# Designing a minibinder against a phage tail fibre protein

The target is the phage tail fibre protein N-terminal domain-containing protein from Bacillota, possibly just one domain of it.

Target sequence: MSYQVTTLQARKDMAKARIGQIALPRITHIAFGTGGHAPGDVLTPVKPSETATALEQEVARYPIASATLINDTTVQYKVVIPKGTLNGVVLTEQALIDQNGKVVAIKTFGAKKKEPEDEFTFTWDEDF

Starting binder, the first reference: SREAEIRRRLNEDMAELAADPEDRRILEFYDAIEAGEPLGEVMARQDALSARQRRRFFRILRKYGFSILEIGPGPDGRDRMRVRLADEDQ

Every structure and outcome here is a computed prediction, with no affinity measured.

## 1. E34M+P73V

The binder's E34, in helix 2, has no lasting target contact, while P73, in strand 1, rests against the target's D125. What happens when both become hydrophobic residues?

The candidate underperforms in silico and has no reliable docked position. Losing proline's backbone constraint may matter, but neither replacement is tested alone.

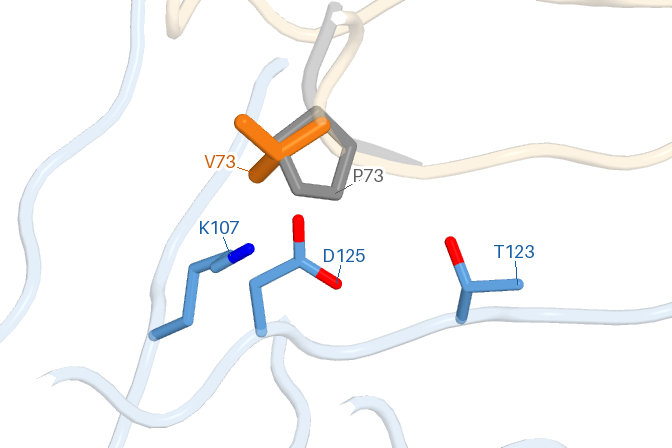
P73V near the target's K107, T123 and D125, with the old side chain gray, the new one orange and target residues blue. Each close-up shows one of several predicted models, with close polar atoms joined by dashes; the discussion ignores those that don't recur across predictions.

## 2. G40E+D47Q+F58L

In binder helix 3, G40 makes no steady contact and D47 lies near the target's like-charged E115. F58, in helix 4, leans on the target's E117 and D118. How do the three replacements fare together?

They rank better, and the candidate becomes the reference. E40 hydrogen-bonds to the backbone of the target's M1, Q47 grazes its K113, and L58 keeps the E117 contact. Relieved repulsion and the new hydrogen bond may both contribute.

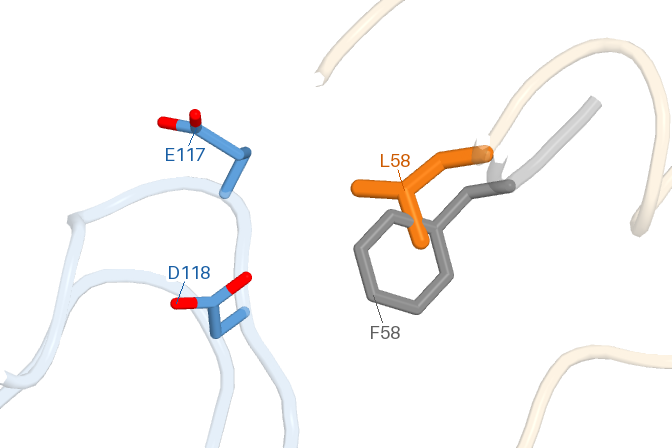
F58L beside the target's E117 and D118.

## 3. L58H+E70N

The binder's L58 touches the target's E117. E70, in strand 1, forms a salt bridge with the target's K78 and lies against T121 and T123. What do neutral polar side chains do here?

The candidate ranks far worse, with no dependable binding arrangement. Asparagine cannot form the salt bridge, a plausible cost, though histidine may share the blame.

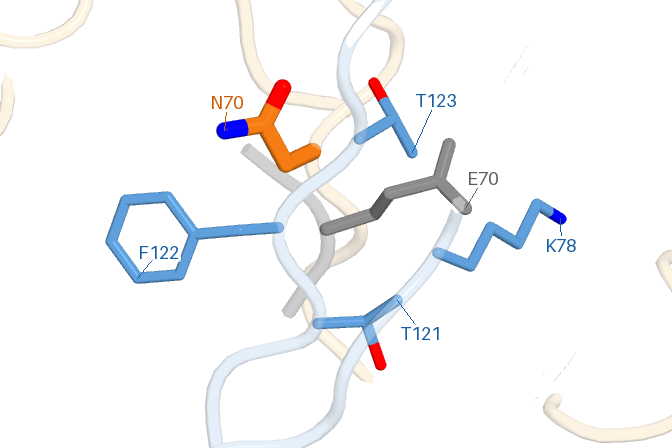
E70N overlaid on the reference pose, near the target's K78, T121, F122 and T123.

## 4. L69T+I71T

These binder residues pair strand 1 with a target strand through backbone hydrogen bonds, L69 to T121 and I71 to T121 and T123. Both touch the target's F120, and I71 also meets K112 and F122. How does threonine, a good strand former, compare?

It underperforms badly in silico, and the binder's placement becomes uncertain. Smaller, polar side chains probably cover the target's aromatic rings poorly.

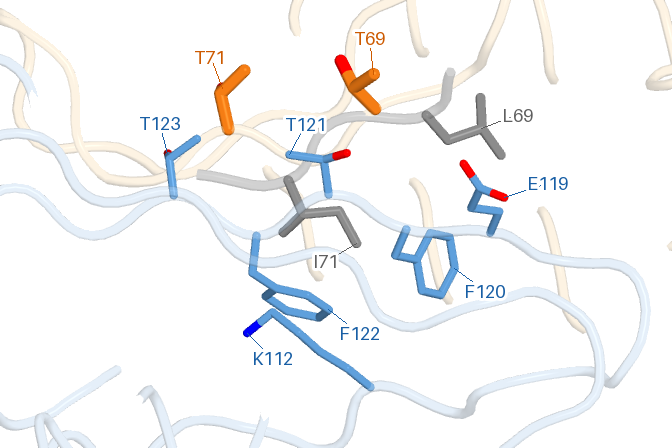
L69T+I71T overlaid on the reference pose, facing the target's K112 and E119 through T123.

## 5. Q46K

From binder helix 3, Q46 hydrogen-bonds to the target's D118. What does a positive charge change?

Lysine outperforms glutamine in silico and joins the reference. K46 forms a salt bridge with D118 and lies against the target's F120, so it probably offers both a complementary charge and useful nonpolar length.

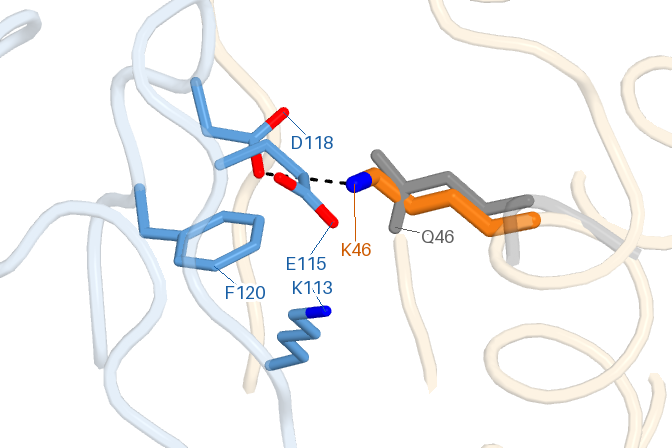
Q46K among the target's K113, E115, D118 and F120.

## 6. P73N

The binder's P73 sits against the target's D125. How does a side chain capable of hydrogen bonding fare there?

It ranks worse. N73 only brushes the target's K107, T123 and D125. Proline's rigid ring may hold this end of the strand more snugly.

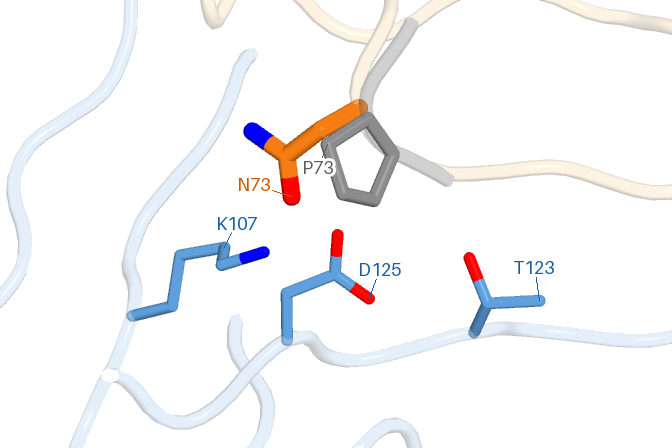
P73N near the target's K107, T123 and D125.

## 7. L58I

The binder's L58 rests on the target's E117. Does moving the side chain's branch point matter?

The ranking is essentially unchanged, and the reference keeps leucine. I58 makes the same contact, suggesting that either shape fits.

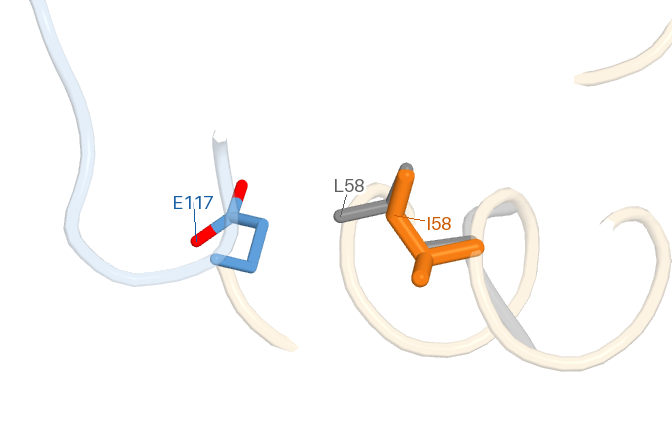
L58I beside the target's E117.

## 8. E40G+K46Y+L58F

The binder's E40 now only grazes the target's M1, K46 engages D118 and F120, and L58 touches E117. What comes of restoring the starting residues at 40 and 58 while placing tyrosine at 46?

This combination underperforms in silico. G40 loses touch with the target, and F58 again meets E117 and D118. Y46 contacts E115 and hydrogen-bonds to D118, but without a salt bridge. That loss could explain the drop, as could either reversion.

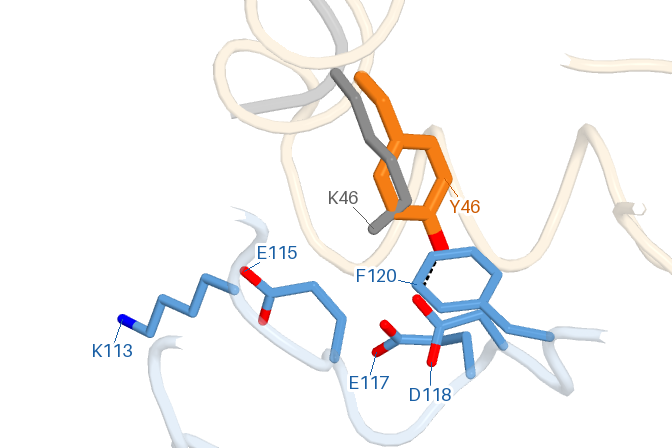
K46Y near the target's K113, E115, E117, D118 and F120.

## 9. E40F

The binder's E40 makes only glancing contact with the target's M1. What about an aromatic ring in its place?

The candidate ranks worse. F40 finds no steady partner, so it may leave a hydrophobic group exposed where glutamate suits the solvent.

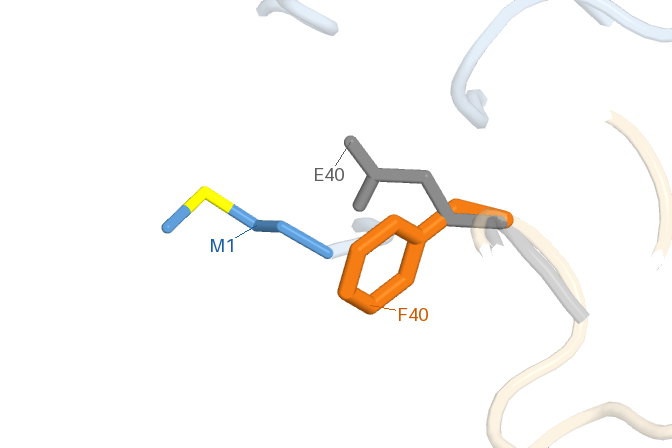
E40F near the target's M1.

## 10. R54Y+L58D+E70D

R54, in binder helix 4, forms salt bridges with the target's E115 and E117. L58 also touches E117, and E70 pairs with the target's K78. How does this rearrangement of charges rank?

It ranks far worse, despite new contacts. Y54 touches E117 and hydrogen-bonds to D118, D58 pairs with the target's K83, D70 hydrogen-bonds to T123, and the binder's P73 also reaches T123. These apparently cannot offset the salt bridges lost at 54 and 70.

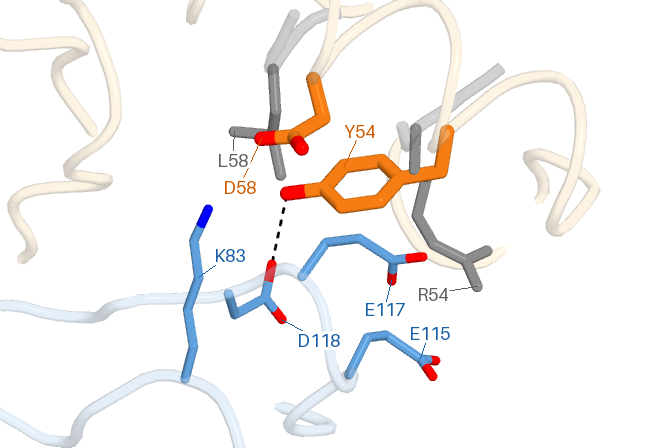
R54Y+L58D near the target's K83, E115, E117 and D118.

## 11. I71T

The binder's I71 nestles against the target's K112, F120 and F122. What does threonine do when L69 stays in place?

In silico it underperforms by a wide margin, leaving no trustworthy pose. This replacement alone is enough for a large drop. Both residues branch near the backbone, so the likely cause is lost hydrophobic bulk and added polarity.

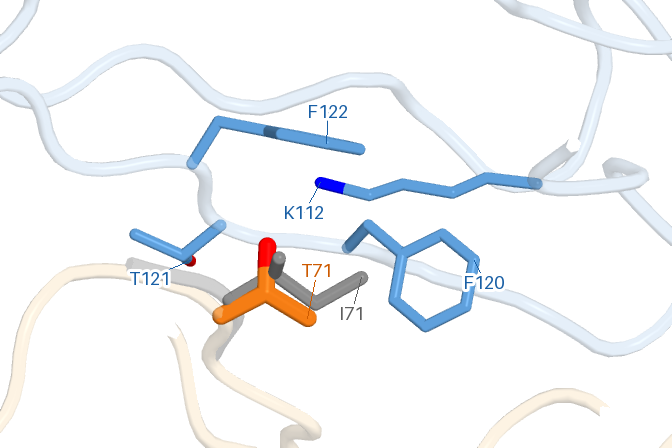
I71T against the target's K112, F120, T121 and F122.

## 12. L69R+G72L

In binder strand 1, L69 lies on the target's F120 and G72 just brushes T123. What follows from enlarging both?

The result ranks far worse. R69 keeps leucine's contacts and adds a salt bridge to the target's D118, L72 presses on T123, and the binder's M81 reaches F120. However, the binder's R54 loses E115 and its E70 loses T123, suggesting that the added bulk disturbs neighbouring interactions.

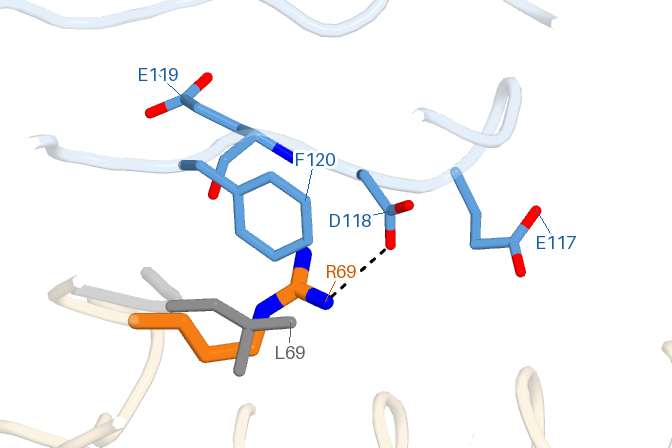
L69R beside the target's E117, D118, E119 and F120.

## 13. E70Y

The binder's E70 pairs with the target's K78 while lying across T121 and T123. How does tyrosine compare?

Tyrosine underperforms heavily in silico, and no convincing complex emerges. It removes the negative charge, and its ring may also fit poorly.

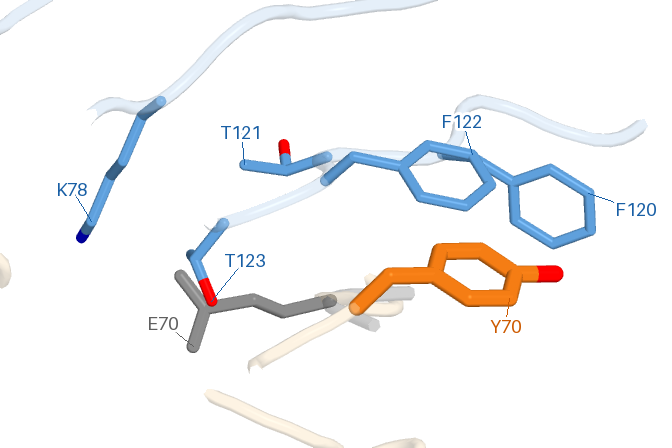
E70Y overlaid on the reference pose, near the target's K78 and F120 through T123.

## 14. I68L+L69D+D79S

In binder strand 1, I68 skims the target's E119 and T121, and L69 covers F120. D79, in strand 2, lightly touches the target's K107 and K112. Where do these replacements leave the design?

It ranks far worse, and its docking is uncertain. Aspartate at 69 is a reasonable suspect, placing negative charge beside an aromatic ring and an acidic loop, but its effect is not isolated.

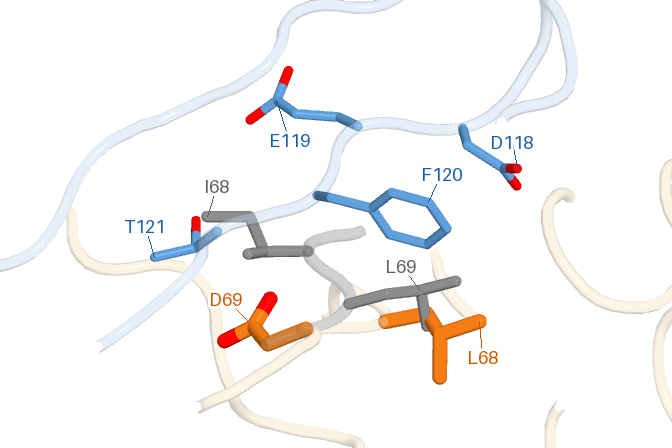
I68L+L69D overlaid on the reference pose, near the target's D118, E119, F120 and T121.

## 15. D13E+L39M

D13, in binder helix 1, has no steady target contact, and L39, in helix 3, leans on the target's K112. What do two conservative replacements bring?

The candidate greatly outperforms the reference in silico and takes its place. E13 still has no steady partner and M39 still meets K112, so the contacts do not explain the gain. Methionine's flexibility or glutamate's greater helix preference might contribute.

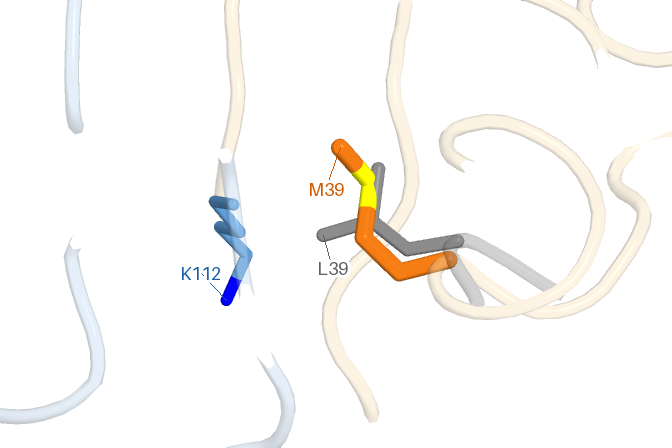
L39M against the target's K112.

## 16. M43Q+K46R+E70R

In binder helix 3, M43 rests on the target's K112 and K113, and K46 pairs with D118. On the strand, E70 pairs with the target's K78. How do a glutamine and two arginines fare?

They rank far worse, with no credible pose. Reversing the charge opposite K78 is a likely cause, although the helix replacements could also cost something.

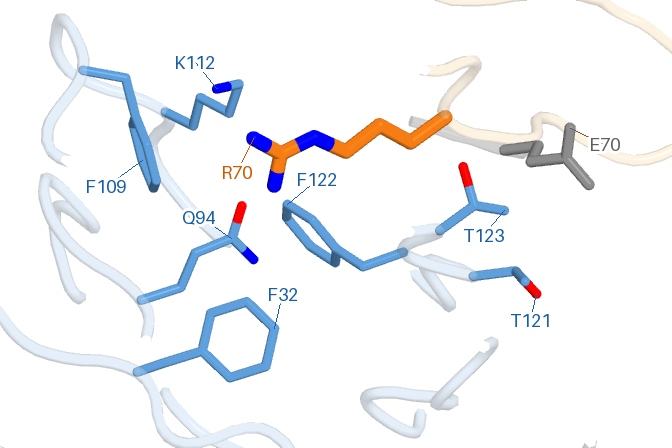
E70R overlaid on the reference pose, with the target's F32, Q94, F109, K112 and T121 through T123.

## 17. E70S

The binder's E70 reaches over the target's T121 and T123 to K78. What happens with a small hydroxyl side chain?

Serine underperforms in silico. S70 only grazes the threonines and has no salt bridge. Together with the other replacements here, this suggests that glutamate's charge and length both matter.

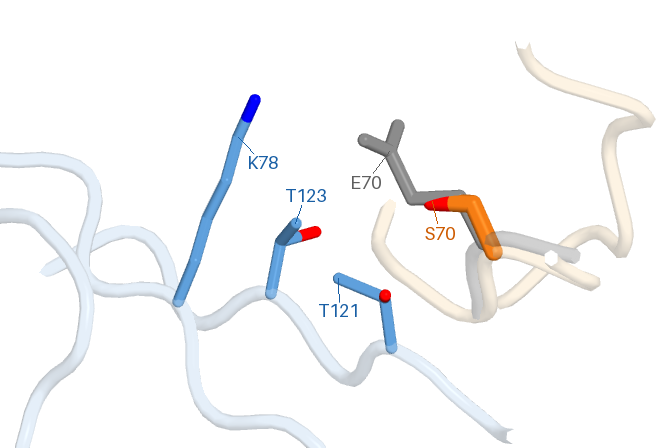
E70S near the target's K78, T121 and T123.

## The final design and what the target favors

The best design carries D13E+L39M+G40E+Q46K+D47Q+F58L. It ranks far better than the start, with a confidently predicted interface.

Final sequence: SREAEIRRRLNEEMAELAADPEDRRILEFYDAIEAGEPMEEVMARKQALSARQRRRFLRILRKYGFSILEIGPGPDGRDRMRVRLADEDQ

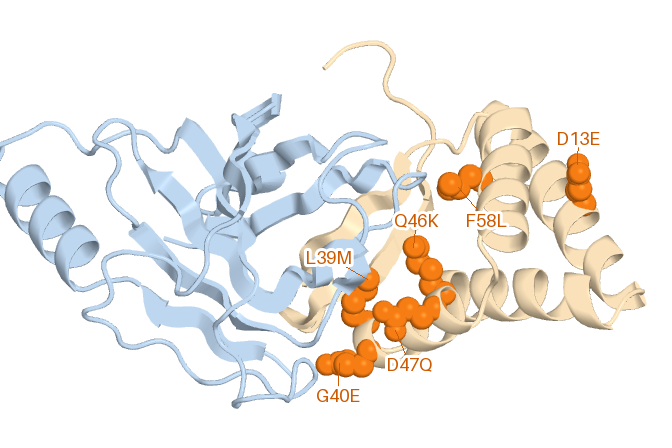
The final complex, with the target pale blue, the binder pale orange and side chains that differ from the start as orange spheres.

The predictions favor a binder strand paired with the target's T121 and T123. It needs hydrophobic side chains over the target's F120 and F122, with I71 clearly supported and L69 changed only in combinations. Between them, E70 reaches the target's K78, and at the strand's end proline is preferred at 73.

Around the strand, the predictions favor positive charge facing the target's acidic loop: K46 for D118 and, on less direct evidence, R54 for E115 and E117. Leucine and isoleucine serve about equally at binder position 58, and glutamate is preferred to phenylalanine at 40. The binder's M39, M43 and D79 surround the target's K112, though their separate contributions are untested, as are those of E13 and Q47.

The changes to avoid, by these predictions, are making binder position 71 smaller and polar, removing or shortening the glutamate at 70, and gaining new contacts at the expense of established salt bridges.